Biochemist: The target is a head-to-tail connector complex protein, with this sequence: MALPPLATPEQLAAWMQTDVASLPGDPALVLAVASQVVRKRARQWFTVGTTAPELCPRDGYVDPPQRPVRAIVSVTDADTGASLGWKFRRGRVYVGRYVEAVKLTYTHGYTEVPADVLGIVLGAASRALSNPDNLRQETVGSISLTYSVETLDASLSERDRDLLDAYRRGVAVVSTG

The starting design is a 78-residue minibinder: SSSAVYLAKKYIVKAKNREDAEKQMREIAKELRPKADEAFKKAGRPGKLYLVYEKNPKKGYYNIYLYGPEEFKDILEQ

In silico complex, binder last:
Amino acid sequence: MALPPLATPEQLAAWMQTDVASLPGDPALVLAVASQVVRKRARQWFTVGTTAPELCPRDGYVDPPQRPVRAIVSVTDADTGASLGWKFRRGRVYVGRYVEAVKLTYTHGYTEVPADVLGIVLGAASRALSNPDNLRQETVGSISLTYSVETLDASLSERDRDLLDAYRRGVAVVSTG
Amino acid sequence: SSSAVYLAKKYIVKAKNREDAEKQMREIAKELRPKADEAFKKAGRPGKLYLVYEKNPKKGYYNIYLYGPEEFKDILEQ
Repeated sequence: MALPPLATPEQLAAWMQTDVASLPGDPALVLAVASQVVRKRARQWFTVGTTAPELCPRDGYVDPPQRPVRAIVSVTDADTGASLGWKFRRGRVYVGRYVEAVKLTYTHGYTEVPADVLGIVLGAASRALSNPDNLRQETVGSISLTYSVETLDASLSERDRDLLDAYRRGVAVVSTG
Repeated sequence: SSSAVYLAKKYIVKAKNREDAEKQMREIAKELRPKADEAFKKAGRPGKLYLVYEKNPKKGYYNIYLYGPEEFKDILEQ
């Protein structure tokens, strides 16, 4: 599934206090790469979506991996396919202590990307556009090859990383025996 | 915006260093080029697909990412 970028070129231009047409380089590509770096670290889509993971309950609860939960579409026993009773409380889904595996189909994510996440994406993208020495591009027909050093990931500050790690820790997929 | 670029495909390749990963990225580009050129020609407008790479956390591996306009993701699913 292709996820949209977390920010637009218009937002980046506003961040850099300039017009979209004045943005250097390839802003759409840089925003897509920055979005991927942020999502990978946070293990969150941050945008609206639907997934159907199989999860193993702990003490009768499953922790949805993508947050926030928007709607529970279905909760089924992963082994039998049977519909399960469930309750949603404080970001967790209770299915009872005798269920070994659950298929949780649910919608999740934010209608608007959280401001702290958006700022991290735009900051990283802005720094990438402002430092072209670490980006070489070669174009062959309709294909652009970018020979980057890993500057976008490396350019995240400790504060940026801590913020993203907090999102990662919010609802962990916990495997317990 | 209709100009948004999306992550369409991820390749995980065994590569001993950046030069090897870049070489493999060039081979992927050669394989994709005819399909990409045809797709943009049919769309009647200029456009690009993008390949970028990064180290994988597992030593000896690299990730290669293909990005492009959303309407071309079908040519990217190989």

Where do they meet?

Structural biologist: All the structures and effects here come from comparing computed predictions, not from measurements. The binder's second strand pairs through its backbone with the target stretch from Ser142 to Thr146. Its first helix covers the target's Val140, Leu145 and Tyr147 and forms a salt bridge to target Arg136. The binder's sheet also rests against a target helix bearing Leu29, Ala32 and Gln36, while its first strand lies beside the target's N-terminus.

Biochemist: What does mutating binder arginine 18 to tyrosine do to binding strength?

Structural biologist: Predicted binding strength decreases. Arg18, in the first helix, only grazes target Glu150, and tyrosine finds no lasting partner. The salt bridge from binder Lys48 to target Asp26 also disappears. A flexible, positive side chain may suit the nearby glutamate better than a ring does. The starting sequence remains the working design.

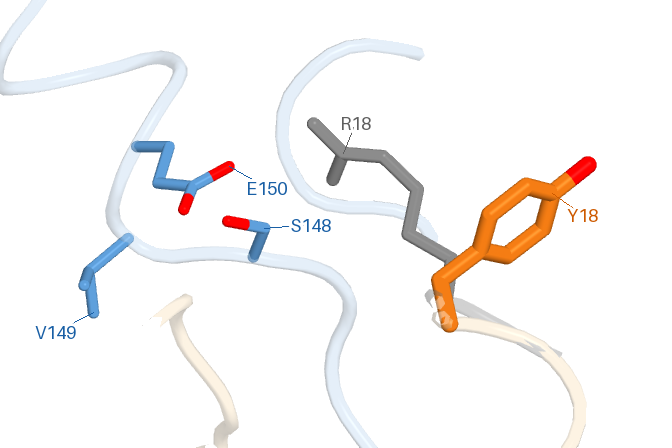
Arginine 18 to tyrosine, with the old side chain gray, the new one orange, and target Ser148, Val149 and Glu150 blue. The close-ups each come from a single predicted structure, whose polar contacts are dashed; only those that persist from model to model count as bonds in the text.

Biochemist: Your verdict on glutamate 22 to histidine together with valine 52 to isoleucine?

Structural biologist: Detrimental, as predicted, so neither stays. In the first helix, His22 still lies against target Tyr147 but loses glutamate's salt bridge to target Arg136. On the second strand, Ile52 keeps target Thr146 and trades target Leu29 for Val149. The missing charge pair is a plausible cause, though this round cannot separate the mutations.

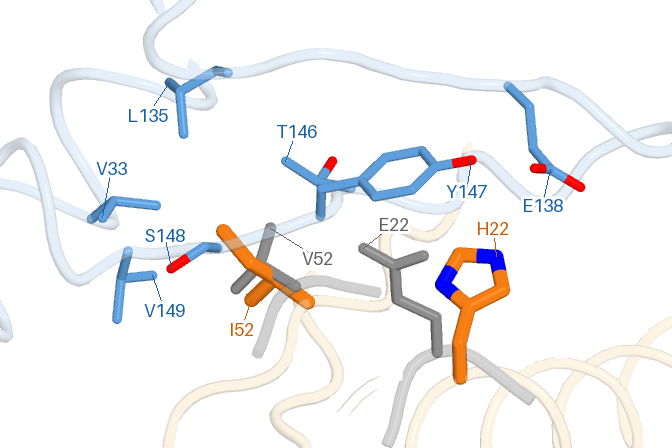
Valine 52 to isoleucine and glutamate 22 to histidine, with target residues including Thr146, Tyr147 and Val149.

Biochemist: Does tyrosine 65 to alanine help or hurt?

Structural biologist: It is predicted to help, and joins the working design. Tyr65, on the third strand, touches and hydrogen-bonds to target Gln36, which alanine cannot reach. Binder Tyr67 also loses its hydrogen bond to Gln36, and salt bridges to target Asp26 and Lys40 go. However, binder Tyr53 gains a backbone hydrogen bond with target Thr146. Removing the ring may let the binder settle more favorably.

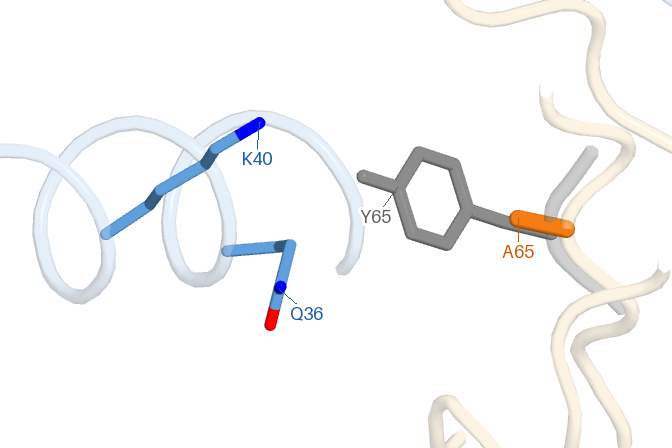
Tyrosine 65 to alanine, beside target Gln36 and Lys40.

Biochemist: With arginine 33 to tyrosine, would you call the binder stronger or weaker?

Structural biologist: Weaker in the prediction, so arginine stays. Either side chain reaches from the first helix to target Val140 and Gly141, and neighboring binder residues even gain contacts. The contacts do not explain this loss.

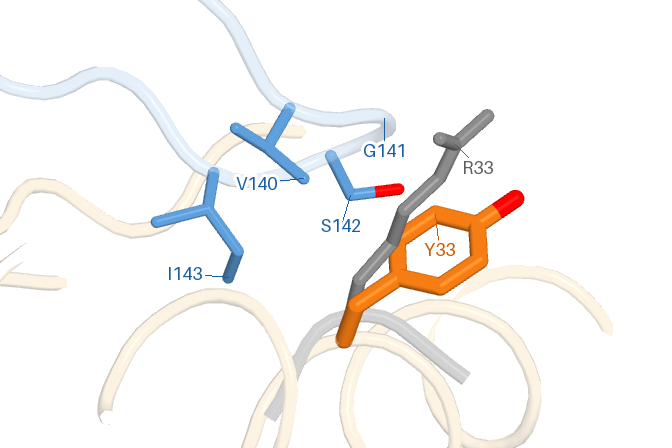
Arginine 33 to tyrosine, with target Val140 through Ile143.

Biochemist: Is lysine 73 to alanine an upgrade or a downgrade?

Structural biologist: Neither; it is computed as a sideways move and is not kept. Lys73, in the second helix, just brushes target Ala2, and alanine has no consistent contact. Binder Val52 picks up target Thr146, but the lysine itself seems to contribute little.

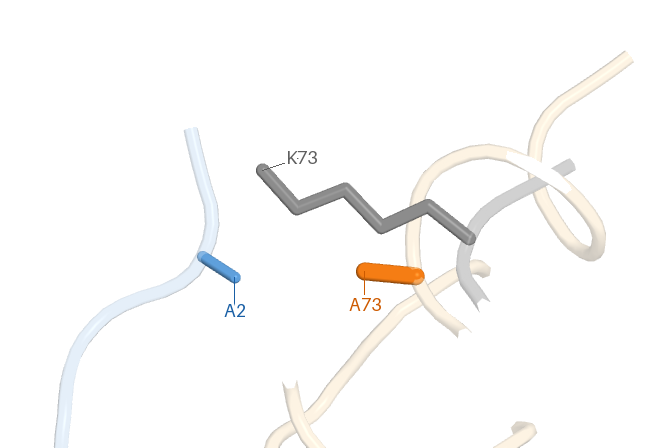
Lysine 73 to alanine, near target Ala2.

Biochemist: How do arginine 26 to tyrosine and alanine 36 to leucine together affect binding strength?

Structural biologist: It is expected to decrease, and both are dropped. Along the first helix, Tyr26 keeps arginine's contact with target Leu145 and adds Val140. Leu36 rests on target Ile143, which alanine hardly reaches. The added hydrophobic contact brings no net benefit, and nothing singles out either mutation.

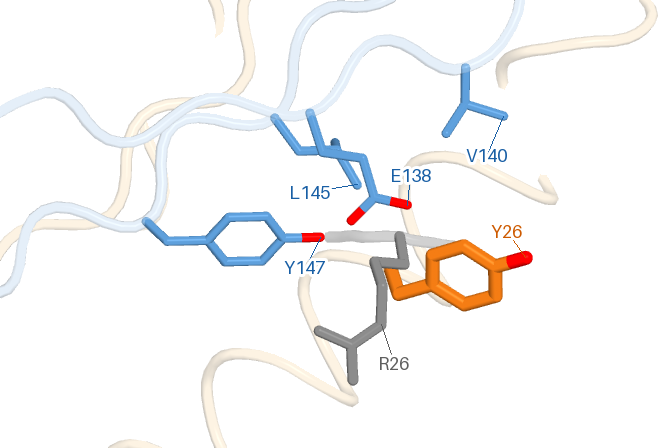
Arginine 26 to tyrosine, among target Glu138, Val140, Leu145 and Tyr147.

Biochemist: What is the verdict on glutamate 22 to serine with phenylalanine 40 to leucine?

Structural biologist: The pair is predicted to be detrimental and is set aside. Ser22 retains target Tyr147 but has no charge to pair with target Arg136. Leu40, farther along the first helix, touches target Ser142 as phenylalanine does. Suspicion again falls on the salt bridge, although losing the ring could matter too.

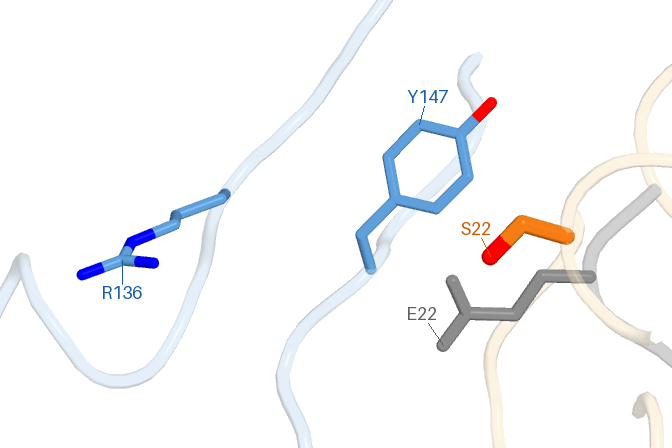
Glutamate 22 to serine, with target Arg136 and Tyr147.

Biochemist: Does tyrosine 6 to serine help or hurt?

Structural biologist: Neither, by the prediction, so the working design keeps tyrosine. Its ring, on the first strand, lies along target Ala2, Leu3, Pro4 and Pro5, whereas serine only skims the first two. That broad contact apparently adds less than its size suggests.

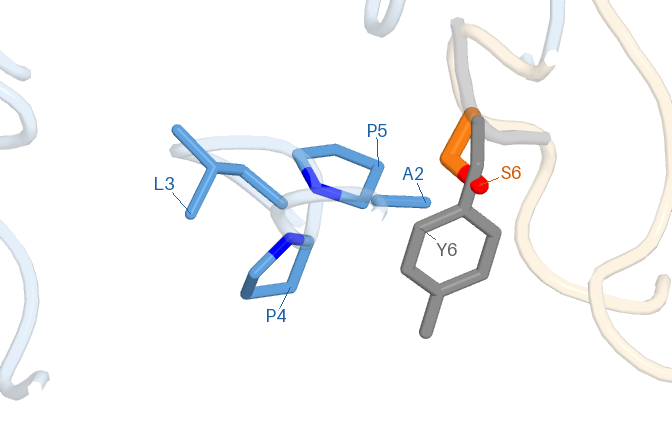
Tyrosine 6 to serine, alongside target Ala2 through Pro5.

Biochemist: Would phenylalanine 40 to threonine make a stronger or weaker binder?

Structural biologist: A weaker one, as modelled, so Phe40 remains. Threonine replaces the ring's packing against target Ser142 with a hydrogen bond, and some contacts appear elsewhere. A hydrogen bond must compete with water, so it may be poor compensation for a large nonpolar surface.

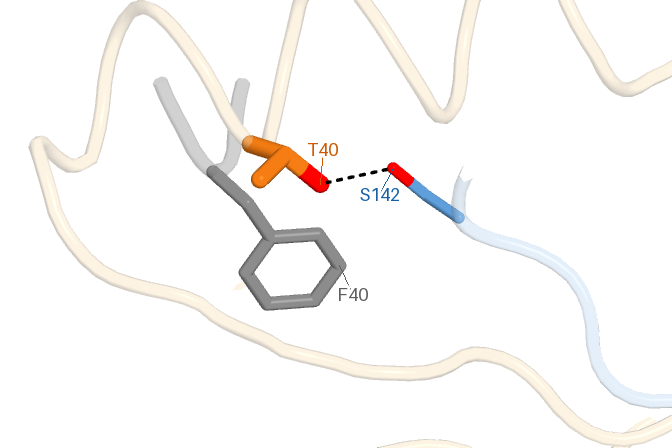
Phenylalanine 40 to threonine, next to target Ser142.

Biochemist: Is alanine 8 to tyrosine with arginine 33 to glutamate an upgrade or a downgrade?

Structural biologist: A predicted upgrade, and both enter the working design. On the first strand, Tyr8 reaches target Ala2, where alanine has no stable contact. Its neighbor Leu7 now nestles against target Leu3 and forms a backbone hydrogen bond with it. Glu33 touches target Val140 and Gly141 just as arginine does, while binder Ala29 gains target Ile143. A repulsive approach between binder Lys10 and target Lys40 also vanishes. Better anchoring of the target's N-terminus could explain the gain, but neither mutation can be credited alone.

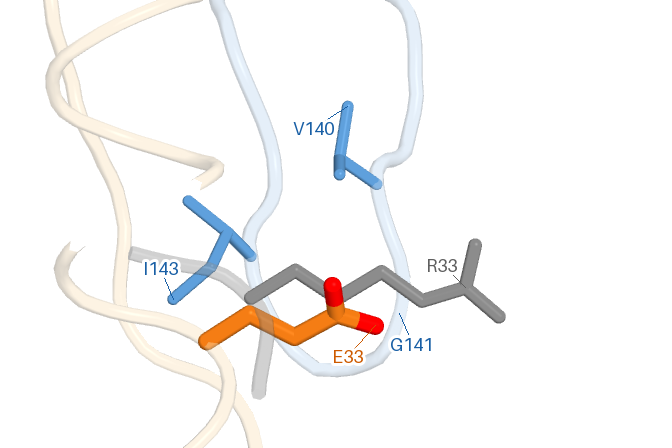
Arginine 33 to glutamate, with target Val140, Gly141 and Ile143.

Biochemist: What is the impact of arginine 26 to lysine?

Structural biologist: Predicted binding strength is essentially unaffected, and arginine stays. In the working design, Arg26 now forms a salt bridge with target Glu138. Lysine preserves it and leans on Glu138 and target Leu145, so either long, positive side chain seems to serve.

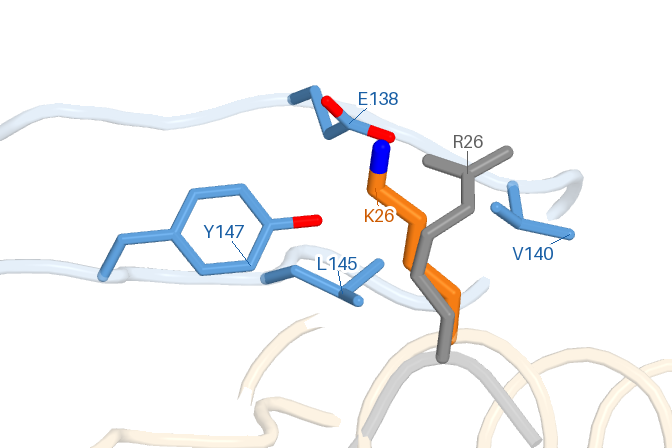
Arginine 26 to lysine, among target Glu138, Val140, Leu145 and Tyr147.

Biochemist: Your verdict on tyrosine 6 to phenylalanine plus glutamate 22 to glutamine?

Structural biologist: Detrimental in the prediction; neither is adopted. Phe6 covers the same target residues as tyrosine. Gln22 keeps target Tyr147 but loses the salt bridge to target Arg136. Binder Ala29 and Glu77 also let go of target Leu145 and Met1, respectively. Glutamine is close to glutamate in shape, which points toward charge as the issue, though the paired mutation leaves doubt.

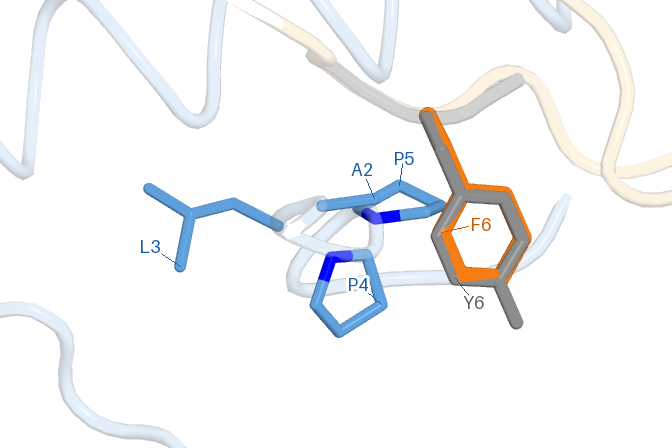
Tyrosine 6 to phenylalanine, alongside target Ala2 through Pro5.

Biochemist: Does arginine 26 to proline help or hurt?

Structural biologist: It is expected to hurt and is discarded. Proline touches target Leu145 but gives up the salt bridge to target Glu138. It also lacks the backbone hydrogen a helix needs. Distortion would fit with binder Ala29 and Glu33, farther along that helix, losing target Leu145 and Gly141, respectively.

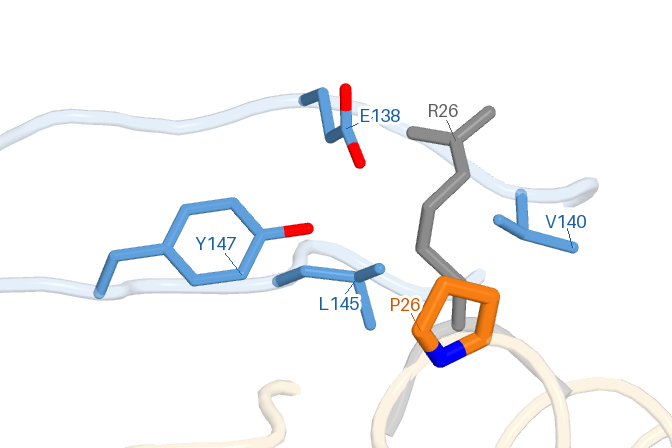
Arginine 26 to proline, with target Glu138, Val140, Leu145 and Tyr147.

Biochemist: With tyrosine 6 to phenylalanine and leucine 7 to lysine, is the binder stronger or weaker?

Structural biologist: Weaker, as computed, so the working design stands. Phe6 retains the ring's contacts and adds target Pro5. Leu7 sits against target Leu3 and Gln36, whereas lysine only grazes target Ala2 and Gln36, and the backbone bond to Leu3 is gone. Binder Glu77 also loses its hydrogen bonds to the target's first two residues. A charge in place of leucine may unsettle this edge, although that mutation is not seen alone.

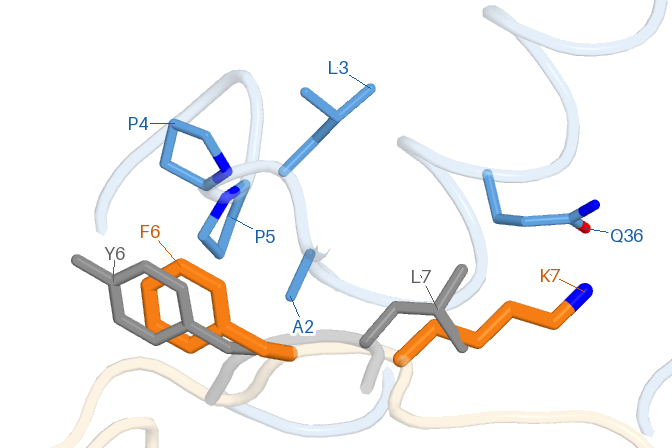
Tyrosine 6 to phenylalanine and leucine 7 to lysine, with target Ala2 through Pro5 and Gln36.

Biochemist: Is methionine 25 to leucine an upgrade or a downgrade?

Structural biologist: A predicted downgrade, so methionine stays. From the first helix, Met25 spans target Leu145, Thr146 and Tyr147. Leucine misses Thr146, and binder Leu7 and Glu77 lose contacts at the target's N-terminus. Both side chains are hydrophobic, but the longer, unbranched methionine probably follows this strand better.

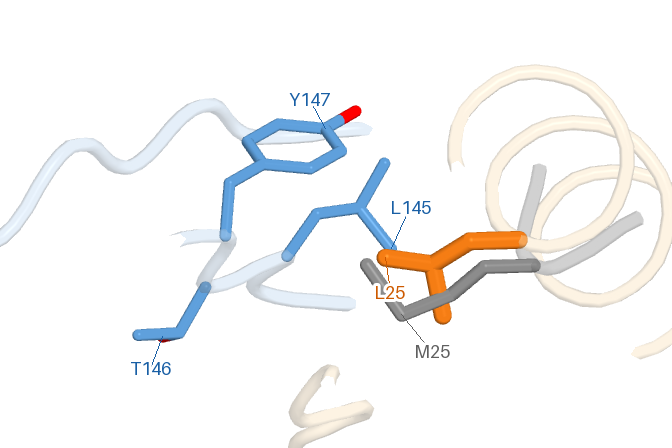
Methionine 25 to leucine, against target Leu145, Thr146 and Tyr147.

Biochemist: What happens to binding strength with glutamate 22 to aspartate and tyrosine 50 to leucine?

Structural biologist: It is predicted to fall sharply, and both are rejected. No reliable bound arrangement emerges, so there are no new contacts to interpret. In the working design, Glu22 engages target Arg136 and Tyr147, while Tyr50, on the second strand, hydrogen-bonds to target Asp26 and touches Leu29 and Ser144. Aspartate has less reach and leucine has no polar group; either or both could matter.

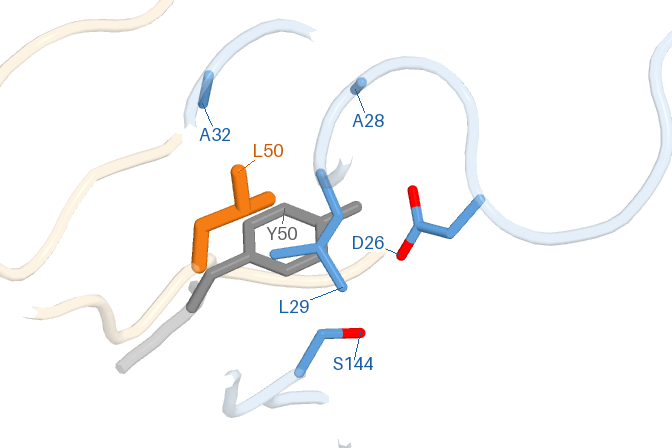
Tyrosine 50 to leucine, with target residues including Asp26, Leu29 and Ser144.

Biochemist: And the verdict on tyrosine 50 to histidine?

Structural biologist: Beneficial in the prediction, and it joins the working design. Histidine gives up target Asp26 but stays against target Leu29 and Ser144, now hydrogen-bonding to the serine. Binder Lys48 gains a hydrogen bond to the backbone of target Gly141 and contact with Ser142, though binder Glu77 loses its bond to target Met1. The smaller polar ring may favor a closer fit along the paired strand.

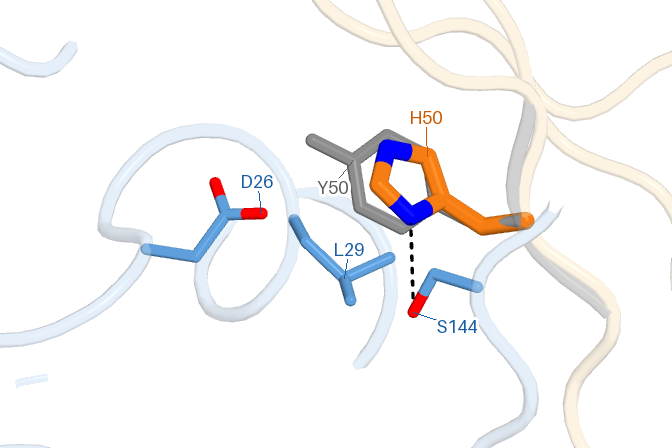
Tyrosine 50 to histidine, with target Asp26, Leu29 and Ser144.

Biochemist: Does alanine 65 to tyrosine, restoring the original residue, help or hurt?

Structural biologist: It is predicted to hurt greatly, so alanine stays. Tyrosine regains the packing and hydrogen bond with target Gln36 that alanine lacks. Yet binder Arg18 loses a salt bridge to target Glu150 and a hydrogen bond to the backbone of Tyr147, and binder Met25 loses target Thr146. The bulky ring may shift the binder, buying a local contact at the expense of distant ones.

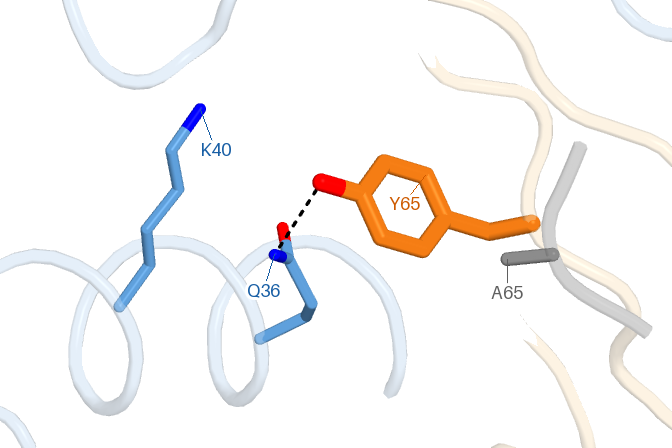
Alanine 65 to tyrosine, beside target Gln36 and Lys40.

Biochemist: Which design comes out best overall?

Structural biologist: The one carrying alanine 8 to tyrosine, arginine 33 to glutamate, tyrosine 50 to histidine and tyrosine 65 to alanine. Its predicted binding is far better than the starting design's, and its interface is modelled with confidence. Its sequence is: SSSAVYLYKKYIVKAKNREDAEKQMREIAKELEPKADEAFKKAGRPGKLHLVYEKNPKKGYYNIALYGPEEFKDILEQ

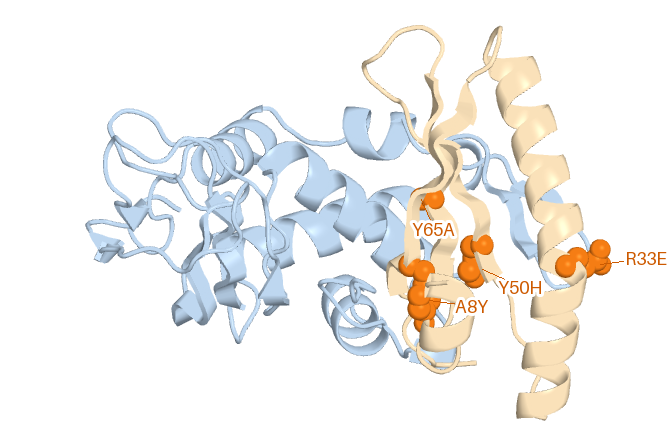
The whole final complex, with the target pale blue, the binder pale orange and side chains that differ from the start as orange spheres.

Biochemist: So what does this target want from a binder?

Structural biologist: The predictions favor a strand whose backbone, at binder Leu49, Leu51 and Tyr53, pairs with target Ser142 through Thr146, with histidine at position 50 bonding to target Ser144. On the adjoining binder helix, they favor flexible, hydrophobic methionine at 25 and a large nonpolar ring at 40. Complementary charges line that helix: arginine at 18 for target Glu150, arginine or lysine at 26 near target Glu138, and probably glutamate at 22 for target Arg136, though that position never changes alone.

Elsewhere on the binder, they favor a small residue at 65, probably leucine at 7 against target Leu3, and Tyr8 with Glu33 as a pair. Positions 6 and 73 appear tolerant of smaller side chains. The predictions argue against proline within the first helix, against tyrosine at 18, 33 or especially 65, and against adding a local contact without checking what the rest of the interface loses.